The starting design was a 122-residue nanobody, modelled with its CDR3 loop reaching into an aromatic pocket and its CDR2 and framework resting against a neighbouring loop. Its target was the FKBP-type prolyl isomerase domain of FK506-binding protein 4 from Cryptococcus neoformans var. neoformans serotype D.

Target sequence: GKRLGMRYIGKLTNGKQFDANTSGKPFSFVLGKGEVIRGWDEGLAGMAVGGERRLTIPAALAYGNQKIPGIPKNSTLKFDVKLVSIN

Starting nanobody: EVQLVESGGGLVQPGGSLRLSCAASGFTISGRTMAWYRQAPGKGRELVAGILRNGSTDYADSVKGRFTISRDNAKNTLYLQMNSLRPEDTAVYYCAARRLLLSGANGEGSYWGQGTLVTVSS

This is the structural model for those sequences.
Amino acid sequence: GKRLGMRYIGKLTNGKQFDANTSGKPFSFVLGKGEVIRGWDEGLAGMAVGGERRLTIPAALAYGNQKIPGIPKNSTLKFDVKLVSIN
Amino acid sequence: EVQLVESGGGLVQPGGSLRLSCAASGFTISGRTMAWYRQAPGKGRELVAGILRNGSTDYADSVKGRFTISRDNAKNTLYLQMNSLRPEDTAVYYCAARRLLLSGANGEGSYWGQGTLVTVSS
């Protein structure tokens, strides 16, 4: 239930970037509440402020068989993330 | 409140063209991933075209080369130019605003218009 502030770069397995937050206001959400894809709720648990992780998220923990703009059906997503705040 | 209102649908002959519009209010479209989806009778809703916040576009294979998504940030309006229309393009077309990551199973942070009907028939 903690609110995390995140920096991230999201890419497809072919290296194409579909989204990023590397400056400005950090991306903010409440961990473990389904506000984000399951791969983030699971993959960000236990991070410390200042910590960095590289996540590889299979489609089942992301968007599954849904086609999303910039993200094909059944895509594995790769994220480089940095936790910048916990409130 | 957030509202998306589609217009421009209608009856058109095969090979014809239509331009759909989606007027947005309650938010600025340039800060969002915007998309057109369609739903034909008896089928699920499918992505037709998307435009990302950085301006990159993405199209379903079935419409590449025929359809063009664009936006006018000053008018806060999304467009879909549909050329070389075919009977299989017949569907209700929906405008959508999408937030990646904050998409949850119930579509939090995503908004949909009411749809506009496109019928391609002689």

Residues are numbered sequentially along each chain, not by an antibody scheme. Binder L101 sat among target Y8, F27, I37, W40 and F79, its backbone hydrogen-bonded to target I37 and Y63. On either side, L100 touched target D19 and L102 touched target F27. Binder T33, L47 and L52 gathered around target P69, while R53 and D58 formed salt bridges with target D19 and K67, respectively. All structures and binding changes here were predicted by computation, not observed.

## Round 1: S103P

S103P probably made no difference to binding, according to the prediction. The serine had only grazed target E35 and I37, whereas proline lay against G34, E35 and V36. The closer fit brought no evident benefit, and the starting design remained the running best.

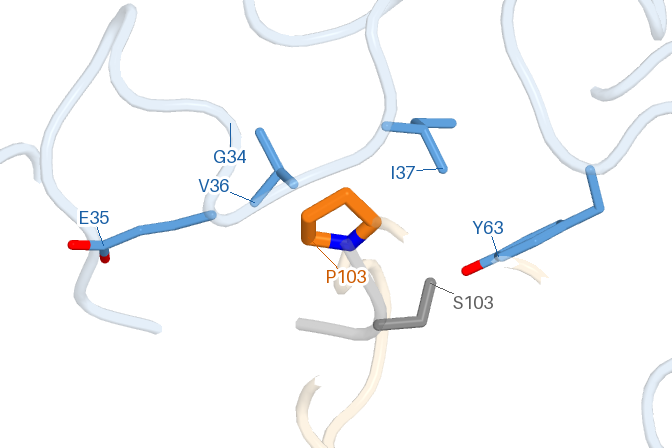
S103P beside target G34, E35, V36 and I37, with the old side chain gray, the new one orange and target residues blue. Here and below, any dashes link polar atoms that lie close in one sampled model; only those that persist from model to model count as bonds in the text.

## Round 2: D58Q+S103W

The D58Q+S103W variant showed greatly reduced predicted binding. Glutamine removed the charge that had paired with target K67, and tryptophan added bulk where serine had brushed target E35 and I37. The variant could not be placed reliably on the target, so its contacts were unknown, and either edit could have been responsible.

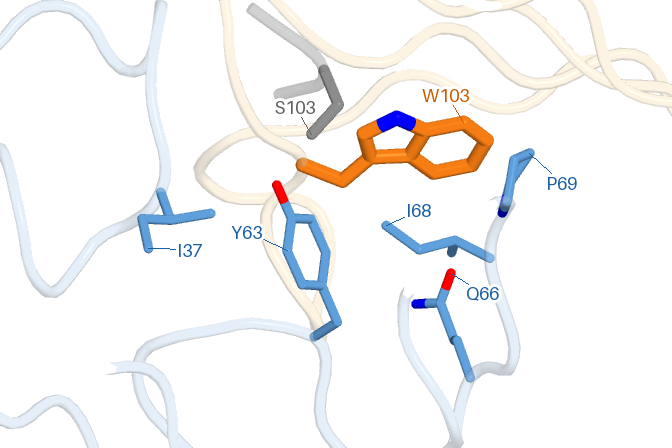
S103W with target I37, Y63, Q66, I68 and P69.

## Round 3: G104L+G107P

Following G104L+G107P, the binder was expected to bind far more tightly, and it became the running best. G104 had hardly reached target G34, but leucine settled against target Y63 and Q66. Position 107 made no lasting contact before or after, though proline may have stiffened the loop. Binder S103 also gained contact with target V36 and N106 hydrogen-bonded to the target's E35 backbone, while L101 lost its packing against I37. Added nonpolar surface and a less flexible loop could both have helped.

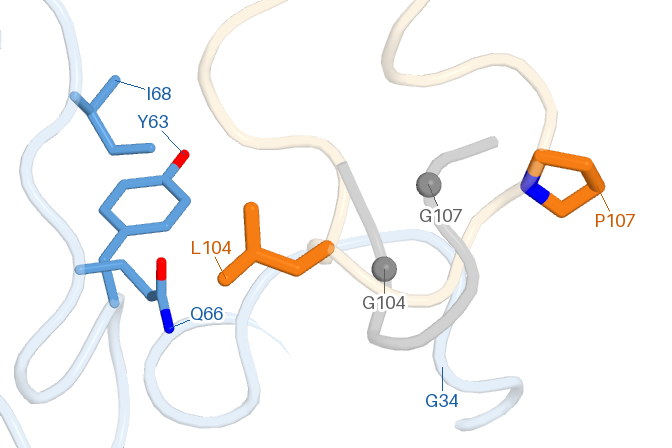
G104L+G107P with target G34, Y63, Q66 and I68.

## Round 4: R98L+S103P

R98L+S103P probably impaired binding, as modelled, and was dropped. Leucine reached target P69, where arginine had only skimmed Y63 and I68. Proline kept contact with target V36 but lost the hydrogen bonds that S103 now made to the backbone of target G34 and E35. Proline has neither a hydroxyl nor a backbone NH to donate, which might have mattered, but other contacts also shifted and neither edit could be singled out.

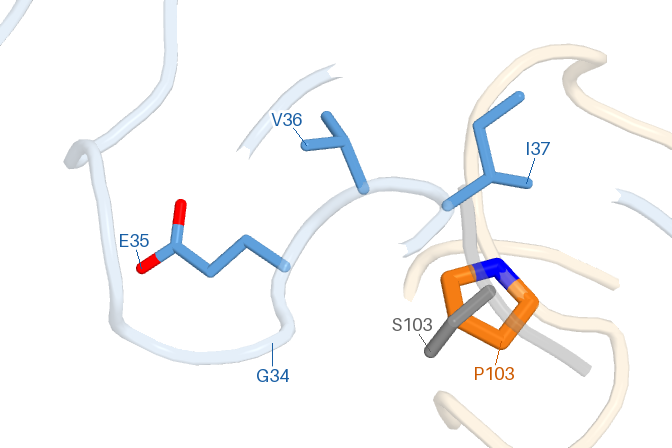
S103P with target G34, E35, V36 and I37.

## Round 5: L101Y+N106Y

The L101Y+N106Y variant showed much weaker computed binding, and its pose shifted. Y101 lay against target F27 and E35, giving up leucine's contacts with Y8, W40 and F79, and binder L102 took over the backbone bond to target I37. Position 106 traded its hydrogen bond to target E35 for contact with Q66. Tyrosine may have been too large and polar for the pocket, although it was never tried there alone.

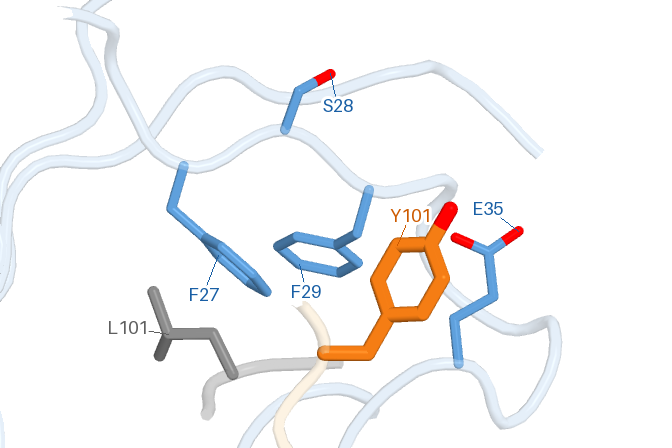
L101Y with target F27, S28, F29 and E35, the old binder laid onto the new pose.

## Round 6: L52Y+R53Y

Following L52Y+R53Y, the binder was predicted to bind far less tightly. L52 had nestled against target F18, P69 and G70, while R53 had paired with target D19 and hydrogen-bonded to the A20 backbone. No dependable pose emerged with the tyrosines, so crowding at 52 and the missing charge at 53 remained only plausible causes.

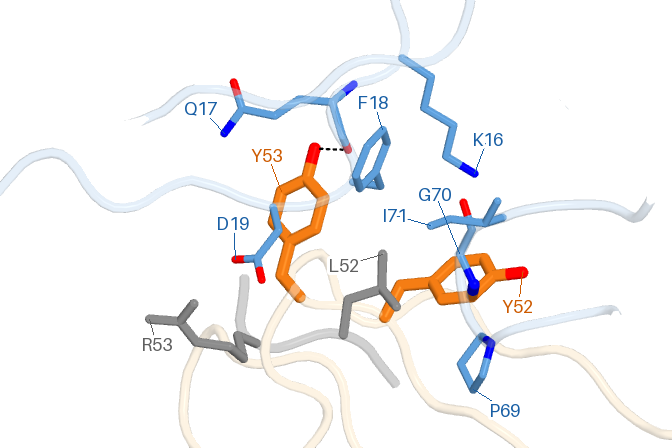
L52Y+R53Y with target residues including F18, D19, P69 and G70.

## Round 7: L102N

L102N probably impaired binding severely, going by the prediction. Leucine had covered part of target F27. Asparagine lost that contact and made a backbone hydrogen bond to target Y63, while binder R99 came to rest on F27. A small polar amide was apparently a poor substitute for a greasy side chain beside this aromatic ring.

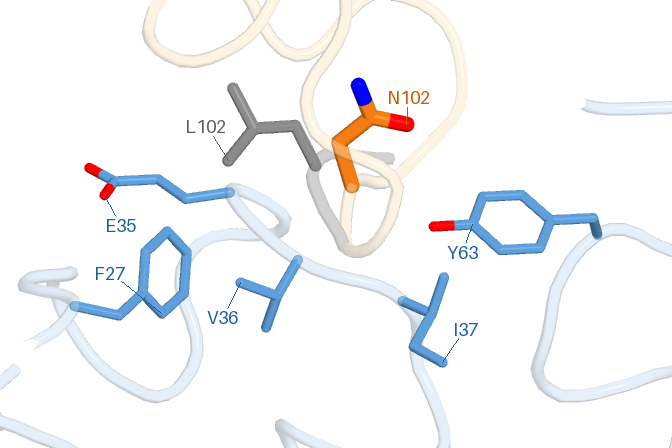
L102N with target F27, E35, V36, I37 and Y63.

## Round 8: D58L

The D58L variant showed sharply reduced predicted binding, with no trustworthy placement on the target. Aspartate had formed a salt bridge with target K67 and a hydrogen bond to the G70 backbone. Leucine has a similar branched shape but can do neither, suggesting that this site depended on polar chemistry.

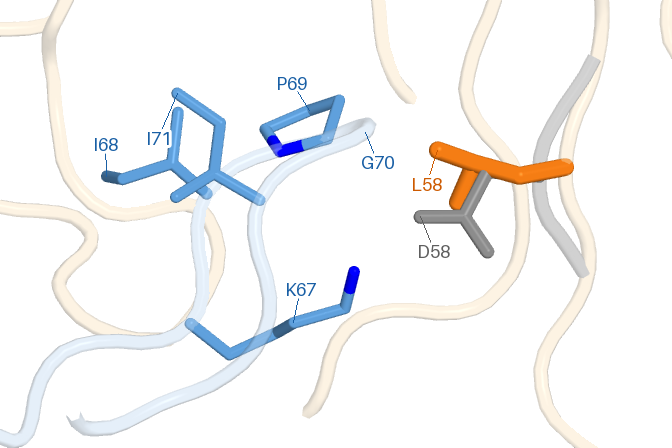
D58L laid onto the earlier design's pose, with target K67, I68, P69, G70 and I71.

## Round 9: D58K

Following D58K, the binder was expected to hold the target far less tightly. Its pose was again uncertain. Lysine put a positive charge where aspartate had paired with target K67, so repulsion was possible, but the result with neutral leucine suggested that losing aspartate was damaging enough.

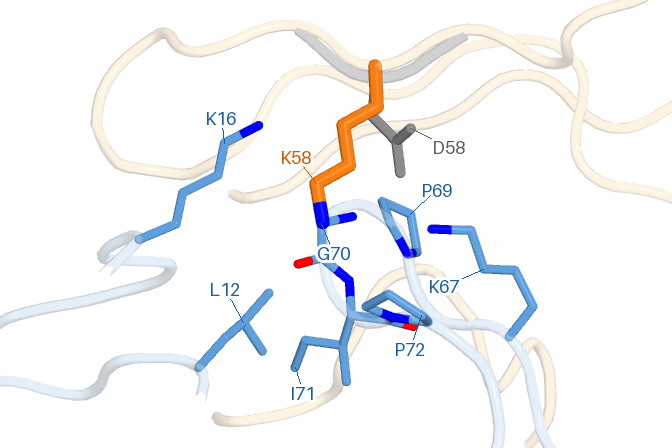
D58K laid onto the earlier design's pose, with target residues including K67, P69 and G70.

## Round 10: L101P

L101P probably improved binding, as computed, and was carried into the running best. Proline kept leucine's contacts with target Y8, F27, W40 and F79 and the backbone bond to I37, and added packing against I37, though the bond to target Y63 dropped out. Binder L100 gained a backbone hydrogen bond to target Y8 and contact with Y63. The binder's Y37 also bonded to the target's K67 backbone, while D58 lost packing against target G70. Proline's ring may have fixed the loop in a shape suited to the pocket.

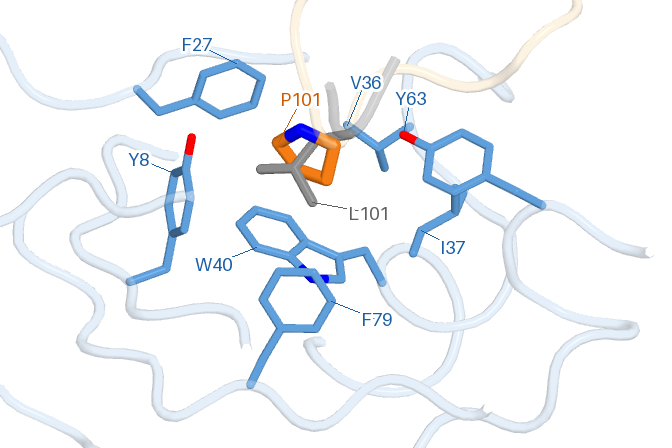
L101P among target Y8, F27, I37, W40, Y63 and F79.

## Round 11: R99G+P101L

The R99G+P101L variant showed far weaker modelled binding. Glycine gave up arginine's contact with target F27 and scarcely reached Y63. Leucine still occupied the pocket but no longer packed against target I37, and binder L100's backbone bond switched from target Y8 to Y63. Both edits allowed more backbone freedom, so a looser loop was a reasonable explanation.

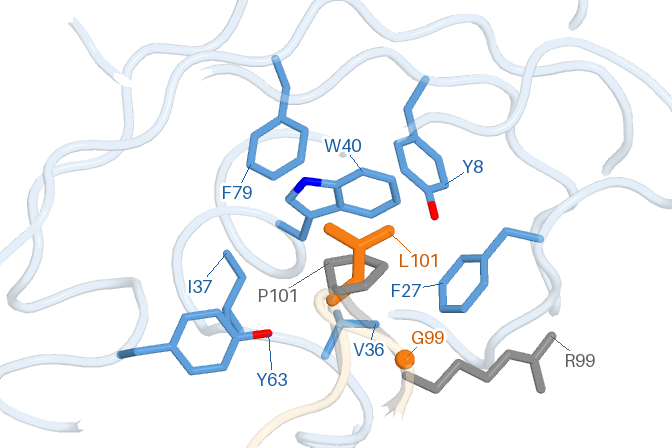
R99G+P101L with target Y8, F27, I37, W40, Y63 and F79.

## Round 12: G31S

Following G31S, the binder was predicted to bind about as tightly as the running best. Neither glycine nor serine at this CDR1 position stayed in touch with the target, which fitted the neutral result. The edit was not kept.

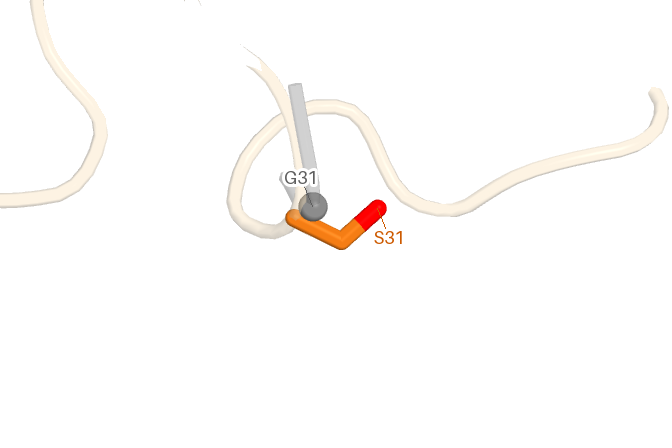
G31S, with no target residue close enough to be drawn.

## Round 13: R98F

R98F probably strengthened binding, by the prediction, and joined the running best. Arginine had made only glancing contact with target Y63 and I68. Phenylalanine pressed against target I68 and P69, and binder D58 picked up contact with P69 too. An aromatic face likely suited this nonpolar patch better than a flexible, charged side chain did.

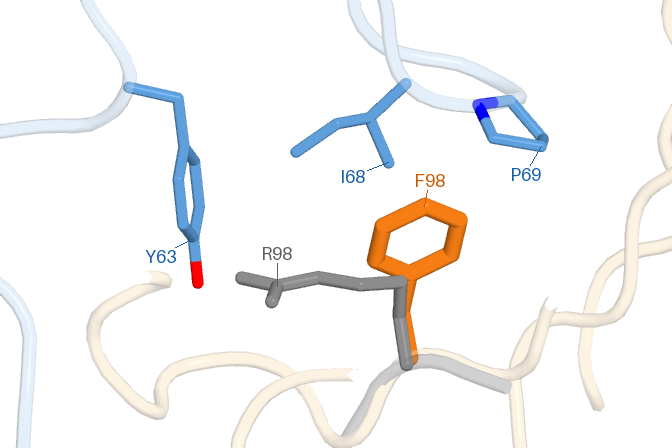
R98F with target Y63, I68 and P69.

## Round 14: F98L+L104G

The F98L+L104G variant showed a large drop in predicted binding. Leucine at 98 still reached target I68 and P69, but glycine at 104 abandoned target Y63, Q66 and I68. A new hydrogen bond from binder S103 to the target's G34 backbone did not compensate. The contacts pointed toward the missing side chain at 104, though losing the ring at 98 could also have contributed.

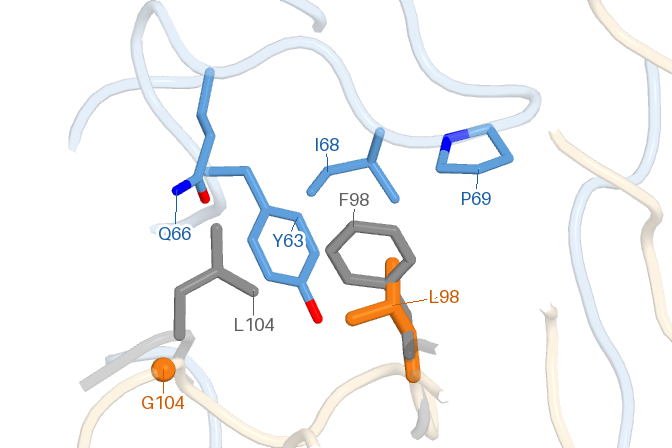
F98L+L104G with target Y63, Q66, I68 and P69.

## Round 15: G50N

Following G50N, the binder was expected to bind much less tightly. Asparagine packed against target P69, which glycine had only brushed, but binder L52 lost its hold on P69 and G70. The binder's Y37 also exchanged its bond to target K67 for contact with P69. Glycine's value here may have been the room it left for its neighbours.

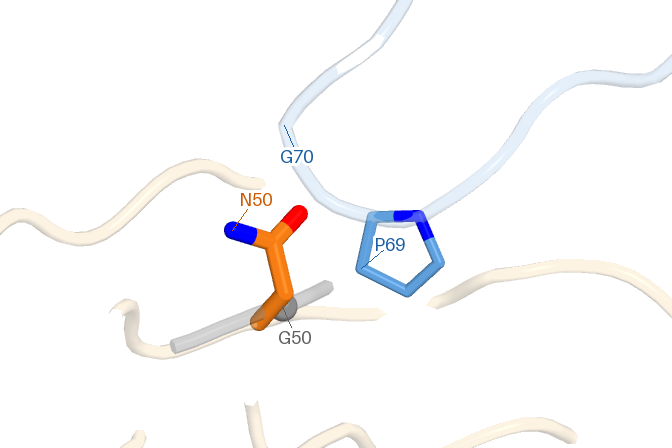
G50N with target P69 and G70.

## Round 16: N106H

N106H probably left binding unchanged, as modelled, and was not adopted. Histidine stayed against target E35 without asparagine's hydrogen bond to its backbone, and binder P101 lost packing against target I37. That hydrogen bond appeared to be dispensable.

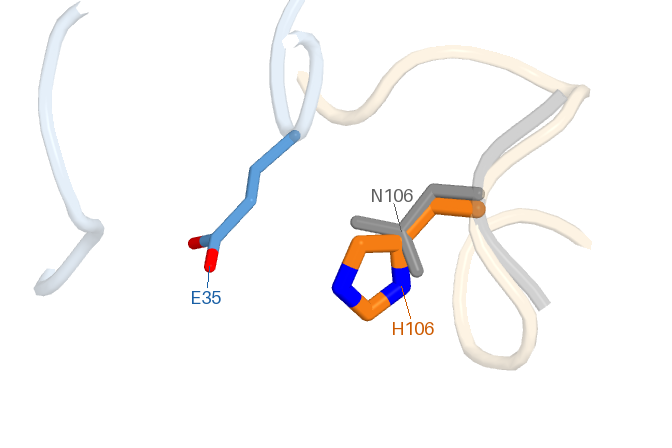
N106H beside target E35.

## Round 17: N106F

The N106F variant showed essentially unchanged computed binding, leaving the running best in place. Phenylalanine also touched target E35 without the hydrogen bond, while binder L100 lost contact with target D19. Position 106 seemed to tolerate polar and nonpolar side chains alike.

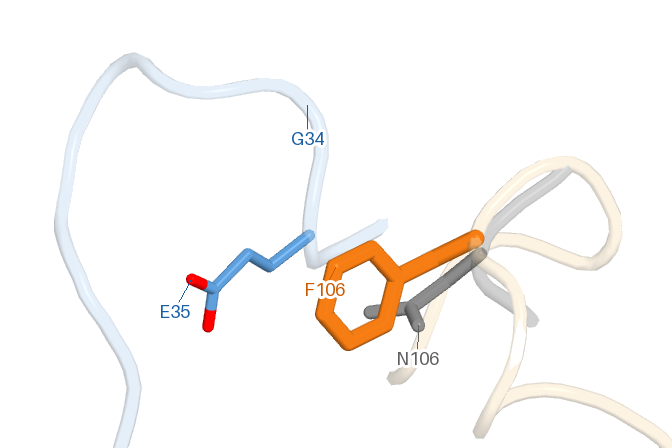
N106F beside target G34 and E35.

## Round 18: P101L

Following P101L, the binder was predicted to bind far less tightly. Leucine retained the backbone bonds to target I37 and Y63 and most pocket contacts, but lost packing against I37. Binder L100's bond to target Y8 also disappeared, as did R99's contact with target F27 and D58's with target P69. Made alone, this reversal supported the idea that proline organized the interface around it.

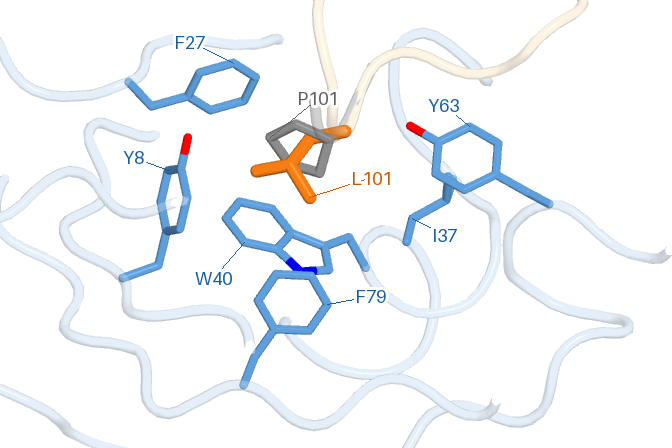
P101L among target Y8, F27, I37, W40, Y63 and F79.

## Round 19: L100R

L100R probably weakened binding greatly, according to the computation, and was discarded. Leucine had fitted among target F18, D19, Y63 and I68. Arginine kept the backbone bond to target Y8 and added hydrogen bonds to the F18 and P69 backbones, but packed only against Y63. Binder P101 also lost contact with target F79. The new bonds likely could not repay the lost packing and the cost of putting a charge in largely nonpolar surroundings.

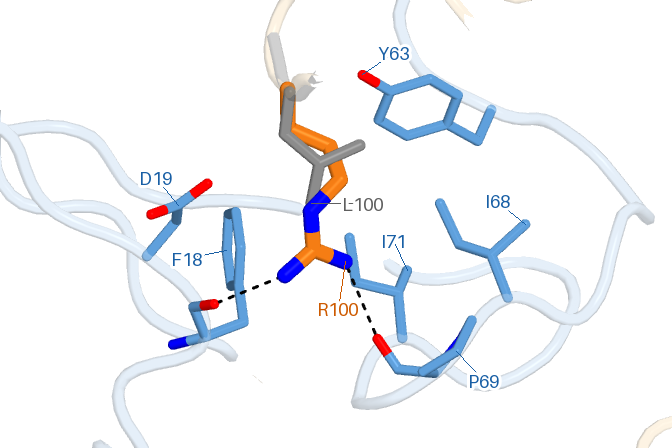
L100R with target F18, D19, Y63, I68, P69 and I71.

## What the predictions favored

The best design overall came from round 13. It carried R98F+L101P+G104L+G107P, had a confidently modelled interface, and was predicted to bind far better than the start.

Final nanobody: EVQLVESGGGLVQPGGSLRLSCAASGFTISGRTMAWYRQAPGKGRELVAGILRNGSTDYADSVKGRFTISRDNAKNTLYLQMNSLRPEDTAVYYCAAFRLPLSLANPEGSYWGQGTLVTVSS

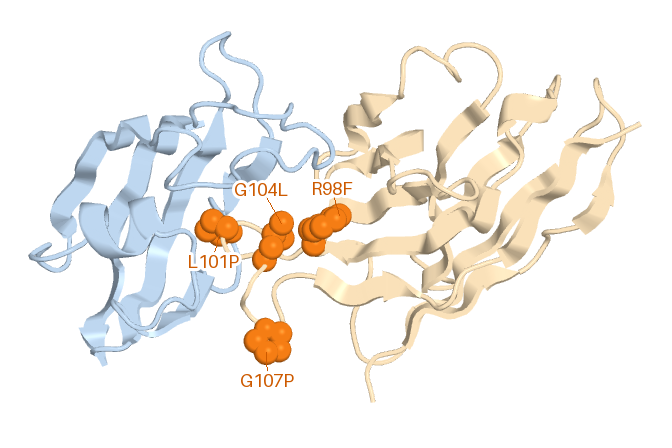
The whole final complex, with the target pale blue, the binder pale orange and side chains that differ from the start as orange spheres.

The predictions favored a compact, largely nonpolar CDR3. Proline at binder position 101 suited the pocket of target Y8, F27, I37, W40 and F79, with leucines at 100 and 102 covering the surroundings and the loop's backbone bonding to target Y8, I37 and Y63. Phenylalanine at 98 suited target I68 and P69. Leucine at 104, against target Y63, Q66 and I68, was favored together with proline at 107, though their contributions were never separated.

Outside the pocket, the predictions favored aspartate at binder position 58 opposite target K67, and glycine at 50 beside target P69. Binder L52 and R53, changed only as a pair, were best left to pack against target P69 and pair with D19. Positions 31 and 106 tolerated the single edits tried but gained nothing from them. The changes to avoid were polar or charged replacements at 100 and 102, larger residues in place of proline at 101, added bulk at 50, and loss of the acid at 58.